User: The target is an HTH crp-type domain-containing protein from an unclassified Synechococcus.

Target sequence: MKNNIWLVVRGMVKLGAVTVHGDELLLGLVGPGEPFAEHLSNVEAYDAVVLSDCDLLCLSMTDVQQTPELALAMMDAIAARYRQAESLLALLGLRRVEDRLRGFLELLAQDYGQPCEDGLRLNLRLTHQEIASALSTTRVTVTRVLVLLRDEGWL

Starting minibinder: MKPSSRRLNELLEELKKALKKNKNTDLAARILKALRKFRTHGGKDGSDIFDVIKSIKQDPDLDDDEKRPLIILIIIYMIRAGNGDIDDIN

Predicted starting complex, target first:
């Protein structure tokens, strides 16, 4: 079987990994019109998890390579995945969890969210534990910082 | 310099031309409706697109040489609309 690229048509996929110490990492989120593939990653414990009801299409690399307009569209879509991955990595460089959480929520809102005025509601339905894993912190810290951001009026 | 992206409207017109050769006007209407819905929802709801792709694959009035280009155009449209692809000049 040749290397395949998956394309999300409906729903969301979470790309994750587990470190040698058992910590979960977020590698990315993949929404409609966006691709993912195991062969685009060197992470050994790579895992793709469906977050909601999903419809996926499987495209062969041969078909993509033989169809120039599809290859160009795919290249732009992979570039967007690259930009998201770099944005997530940059967040981990911030020393304060509050700053990491603000940046994470802004990234989600820009890419996937319709934020609710009365609170944080993301179409992704991420738990506080999943957010904590993405930001290399604890669920308790995420909960506390979310309260602080709400009290400050940022949320 | 990056290659210029194809505009969604040009893809839609190409789809309409391909569908005019098809006597199944009900399928054509469903395809166009699904693509418009996907675009107006910012590329975030593709449930109708998946269904129309299945309908194209199963259409007895299309041969394989007609099905494949239609499905590819729909996929390209979906990728461009899901990427927030651009009608504006940069």
């Amino acid at each position: 079987m040749k290397n395949n690229i998956w394309l999300v048509v409906r729903g969301m996929v979470k790309l994750g990994a587990v470190t040698v110490h058992g910590d979960e990492l977020l590698l990315g989120l993949v929404g409609p019109g966006e691709p993912f593939a195991e062969h685009l990653s060197n992470v050994e414990a790579y895992d793709a998890v469906v977050l909601s009801d999903c419809d996926l299409l499987c495209l062969s690399m041969t078909d993509v390579q033989q169809t120039p307009e599809l290859a160009l569209a795919m290249m732009d879509a992979i570039a967007a995945r690259y930009r998201q991955a770099e944005s997530l990595l940059a967040l981990l460089g911030l020393r304060r969890v509050e700053d990491r959480l603000r940046g994470f929520l802004e990234l989600l809102a820009q890419d996937y969210g319709q934020p609710c005025e009365d609170g944080l509601r993301l179409n992704l339905r991420l738990t506080h534990q999943e957010i904590a894993s993405a930001l290399s912190t604890t669920r308790v810290t995420v909960t506390r910082v979310l309260v602080l951001l709400r009290d400050e009026g940022w949320l | 310099m990056k290659p210029s992206s194809r505009r969604l409207n040009e893809l839609l017109e190409e789809l309409k031309k391909a569908l005019k050769k098809n006597k199944n006007t009900d399928l054509a209407a469903r395809i166009l409706k699904a693509l418009r819905k996907f675009r107006t929802h910012g590329g975030k709801d593709g449930s109708d697109i998946f269904d129309v792709i299945k309908s194209i694959k199963q259409d007895p009035d299309l041969d394989d040489d007609e099905k494949r280009p239609l499905i590819i155009l729909i996929i390209i449209y979906m990728i461009r609309a899901g990427n927030g692809d651009i009608d504006d000049i940069n």

Advisor: All structures and effects described here are computed predictions, with no experiment to confirm them.

User: What does K44R/S47I/I72V/N83I do to the binder? The original residues touch target Y112, R10, T67 and A77, respectively.

Advisor: Predicted binding is essentially unchanged. V72 keeps target T67 and I83 spreads across target D76, A77 and A80, but R44 and I47 make only glancing contacts, and binder R6 loses its salt bridge. Gains and losses may cancel.

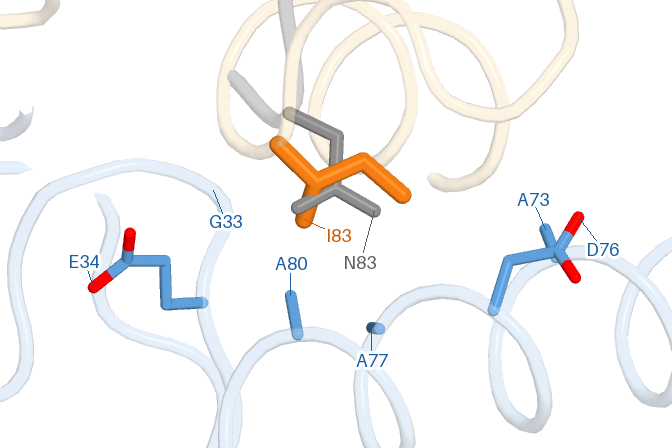
N83I near target D76, A77 and A80, with the old side chain gray, the new one orange and target residues blue. Throughout, dashed lines are the polar contacts of just the one model drawn; a bond that most other predictions lack is treated as absent in the text.

User: Back on the starting design, what about S5I/S47A? S5 grazes target D76, and S47 rests against target R10.

Advisor: The pair is predicted to leave binding about the same. I5 finds no lasting partner and A47 still meets target R10, so the hydroxyl of binder S47 seems dispensable.

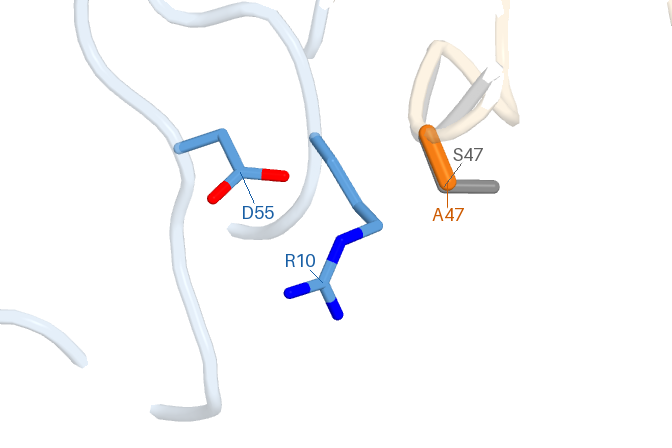
S47A beside target R10 and D55.

User: And R6Q/M78E? R6 forms a salt bridge with target E69, while M78 lies against target L7 and V9.

Advisor: This variant is predicted to impair binding severely. The binder cannot be placed reliably, so its contacts are unknown. Burying a charged glutamate against hydrophobic residues is a plausible cause, though the two substitutions are not separated.

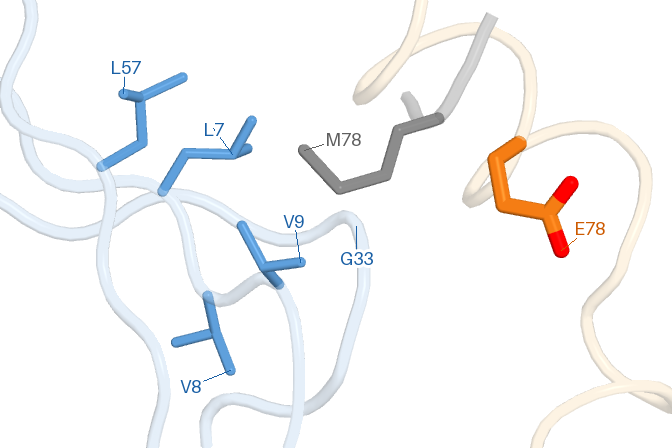
M78E near target L7, V9 and L57.

User: I76, in binder helix 4, touches target E69 and L70. How does I76L fare?

Advisor: No real change in binding is predicted. Leucine keeps both partners, suggesting that this spot accepts either aliphatic shape.

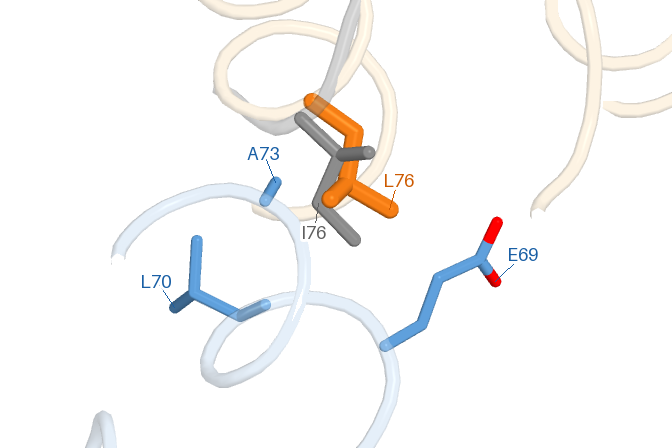
I76L with target E69, L70 and A73.

User: One turn earlier, binder I72 sits on target T67. What happens with I72F?

Advisor: Modelled binding stays level. The ring lies against target D63 instead. With valine also tolerated, size appears to matter little here.

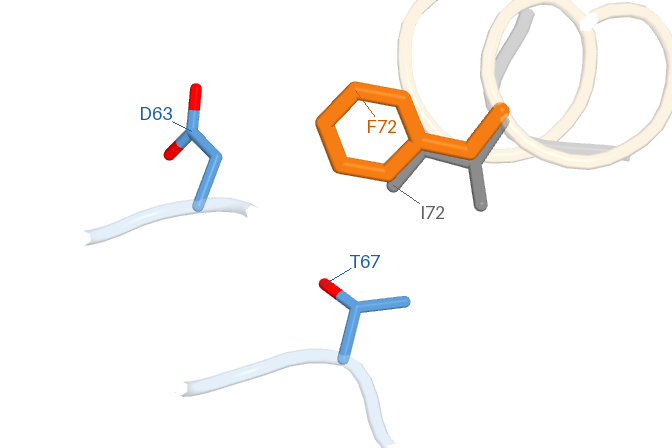
I72F near target D63 and T67.

User: What about K44S, in the binder loop where lysine leans on target Y112?

Advisor: It is predicted to make little difference to binding. S44 only brushes target R10, while binder I53 gains contact with target L57. The lysine seems unnecessary in this design.

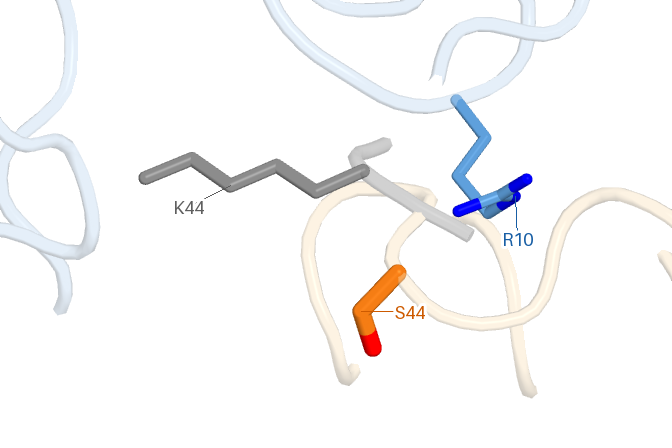
K44S near target R10, with the old binder superimposed on the new pose.

User: P3, in binder helix 1, has no consistent target contact. Does P3V matter?

Advisor: Binding is expected to stay much the same. V3 has no steady partner either. Binder R7 takes over from R6 in pairing with target E69, apparently an even trade.

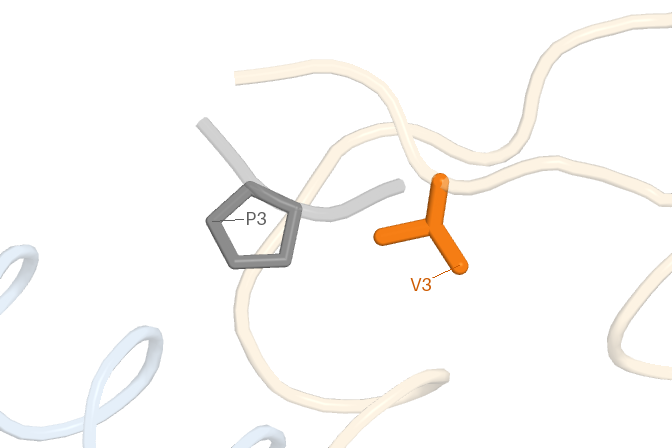
P3V, with the old binder overlaid on the new pose and no target residue close enough to show.

User: How about G43M/S47Y/F50Y/I79H? On the target, G43 skims P32, S47 meets R10, F50 covers V9, D55 and L57, and I79 touches L7 and A73.

Advisor: Together they are predicted to impair binding greatly. No dependable complex emerges. Added bulk could crowd the interface, and polar histidine may suit the hydrophobic patch poorly, but no single substitution can be blamed.

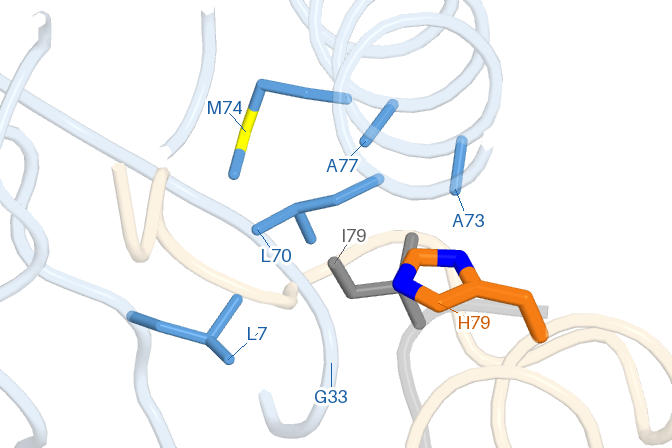
I79H overlaid on the earlier pose, near target L7, A73 and M74.

User: What does F50A/I75S do? F50 spans target V9, D55 and L57, and I75 contacts target L57 and L59.

Advisor: It is predicted to improve binding by a large margin, replacing the starting design as the running best. A50 keeps target D55 and S75 keeps target L59, while binder I53 settles onto target V9 and L57. Smaller side chains may let helices 3 and 4 fit better against the target's strands, although their separate contributions are unknown.

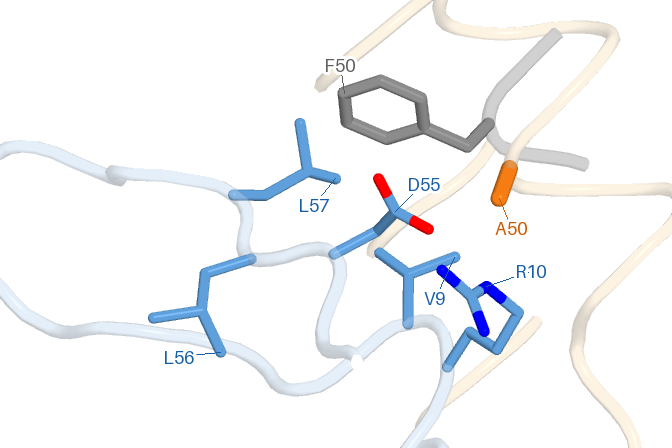
F50A beside target V9, D55 and L57.

User: On that background, what about K44R/I53T/S75P/D85L? K44 hydrogen-bonds to the target's D111 backbone and touches its Q114. I53 covers target V9 and L57, S75 meets target L59, and D85 sits near the similarly charged target D76.

Advisor: This set is predicted to impair binding sharply, leaving no trustworthy pose. Proline may distort helix 4, and threonine may weaken the hydrophobic contact at position 53, but neither is tested alone.

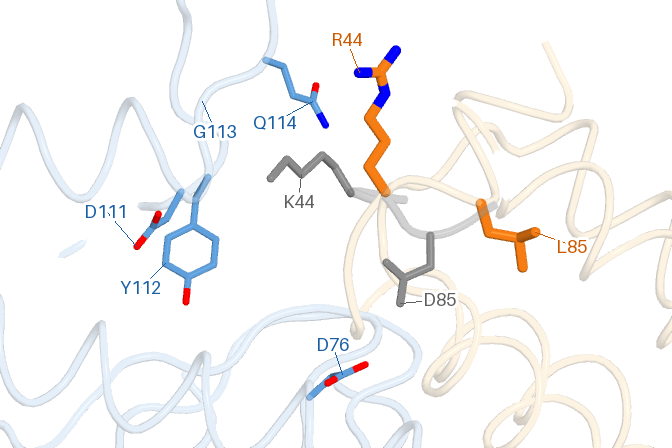
K44R and D85L overlaid on the earlier pose, with target D76, D111 and Q114.

User: Binder G82 has no regular target partner. What follows from adding G82R to F50A/I75S?

Advisor: The substitution is predicted to improve binding and joins the running best. R82 lies against target G33 and E34, forms a salt bridge with that glutamate and hydrogen-bonds to the target's D111 backbone. The gain probably comes from a long, positive side chain reaching partners that glycine cannot.

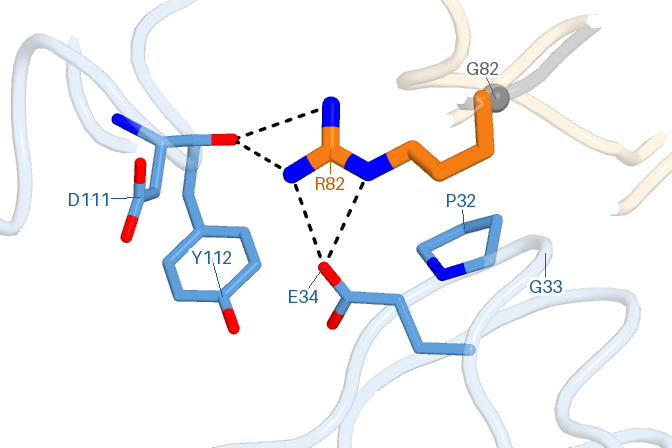
G82R with target G33, E34 and D111.

User: And D45N/D65E? D45 grazes target Q114, while D65 makes no stable target contact.

Advisor: Predicted binding holds steady, so neither is kept. N45 still grazes target Q114 and E65 remains unpartnered, suggesting that both positions are peripheral.

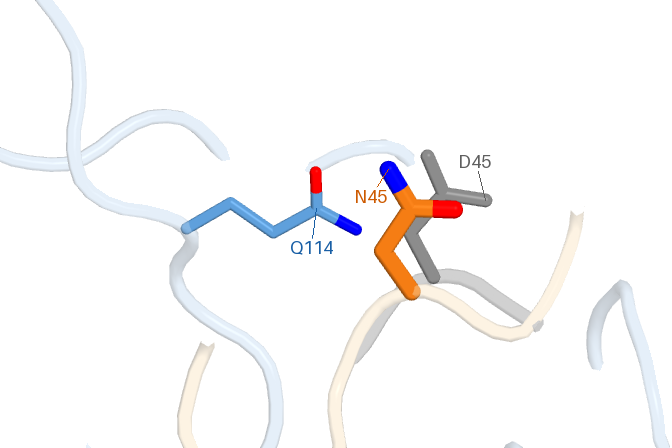
D45N beside target Q114.

User: What about K44M/G46V? K44 now lies along target Y112, G113 and Q114, hydrogen-bonding to the last two. G46 lightly touches target V9, R10 and P32.

Advisor: These substitutions are predicted to impair binding. M44 retains only target Q114, and V46 presses on target R10 and P32, while binder I49 and A50 lose target V9 and D55. Valine may displace helix 3. Losing the lysine's hydrogen bond could also matter, although K44S is tolerated in the starting design.

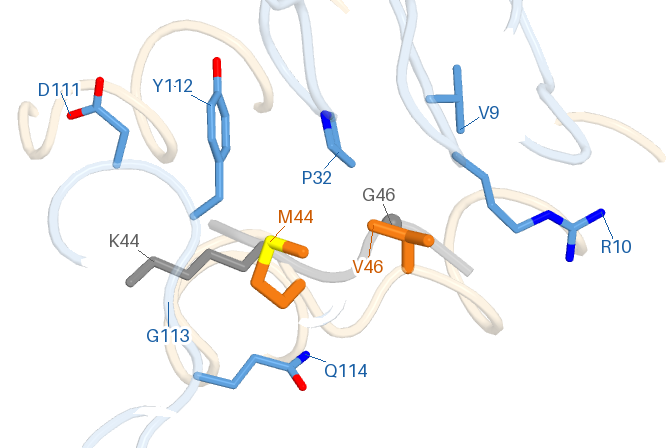
K44M and G46V near target R10, P32, G113 and Q114.

User: How does I72D/I76K fare? In the running best, I72 touches target D63, and I76 touches target E69 and L70.

Advisor: The pair is predicted to impair binding heavily, and the binder's placement becomes uncertain. Both positions tolerate other hydrophobic residues, so charge is the likely problem: D72 could repel target D63, and K76 may sit poorly against target L70.

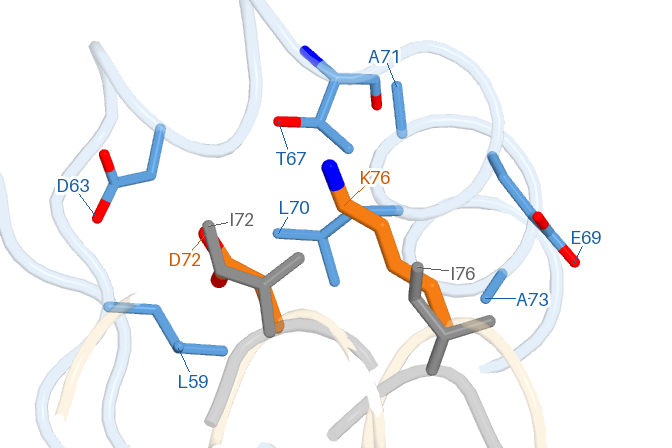
I72D and I76K overlaid on the earlier pose, with target D63, E69 and L70.

User: What does P3E/S47D/I79L/R80I do? P3 has no steady partner, S47 brushes target R10, and I79 contacts target L7 and A73. R80 touches target A73 and forms a salt bridge with target D76.

Advisor: The combination is predicted to improve binding, and all four enter the running best. D47 rests against target R10, and L79 adds target M74 to its contacts. E3 stays unpartnered, and I80 gives up the salt bridge, merely skimming target A73. Charge complementarity at 47 and a better hydrophobic fit at 79 are plausible reasons, but neither is isolated.

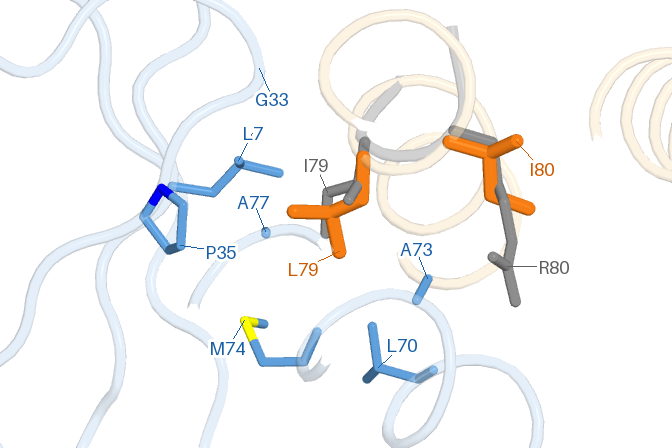
I79L and R80I near target L7, A73 and M74.

User: Which design is best overall, and what does this target want from a binder?

Advisor: The best carries P3E/S47D/F50A/I75S/I79L/R80I/G82R and is predicted to bind far better than the start, with a confidently modelled interface.

Final sequence: MKESSRRLNELLEELKKALKKNKNTDLAARILKALRKFRTHGGKDGDDIADVIKSIKQDPDLDDDEKRPLIILISIYMLIARNGDIDDIN

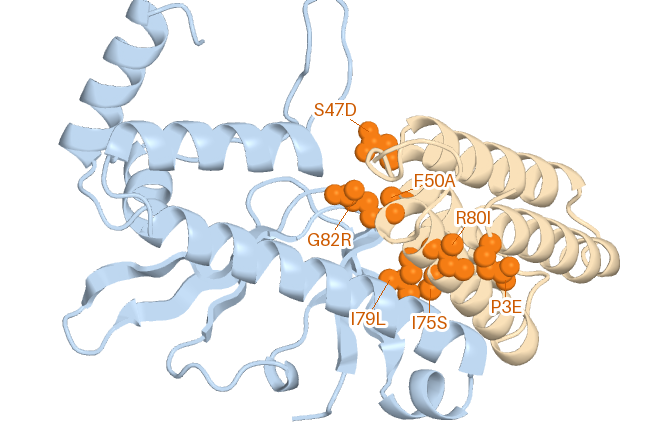
The final complex, with the target pale blue, the binder pale orange and substituted side chains as orange spheres.

The predictions favor a hydrophobic center on binder helices 3 and 4. I49, I53, I71 and M78 cover the target's strands around V9 and L57, while binder I76 and L79 meet the target patch of L7, L70, A73 and M74. Small residues are favored at binder positions 50 and 75, at least as a pair.

Around that center, they favor complementary polar groups. Arginine at 82, reaching target E34 and the D111 backbone, has the clearest support. Binder D47 beside target R10, K54 paired with target D55, and K44 bonding to the target's loop backbone fit the pattern, though their individual value is less certain.

The predictions argue against charges at binder positions 72, 76 and 78, histidine at 79, threonine at 53, proline at 75 and bulk at 46, though each warning comes from a variant with several substitutions.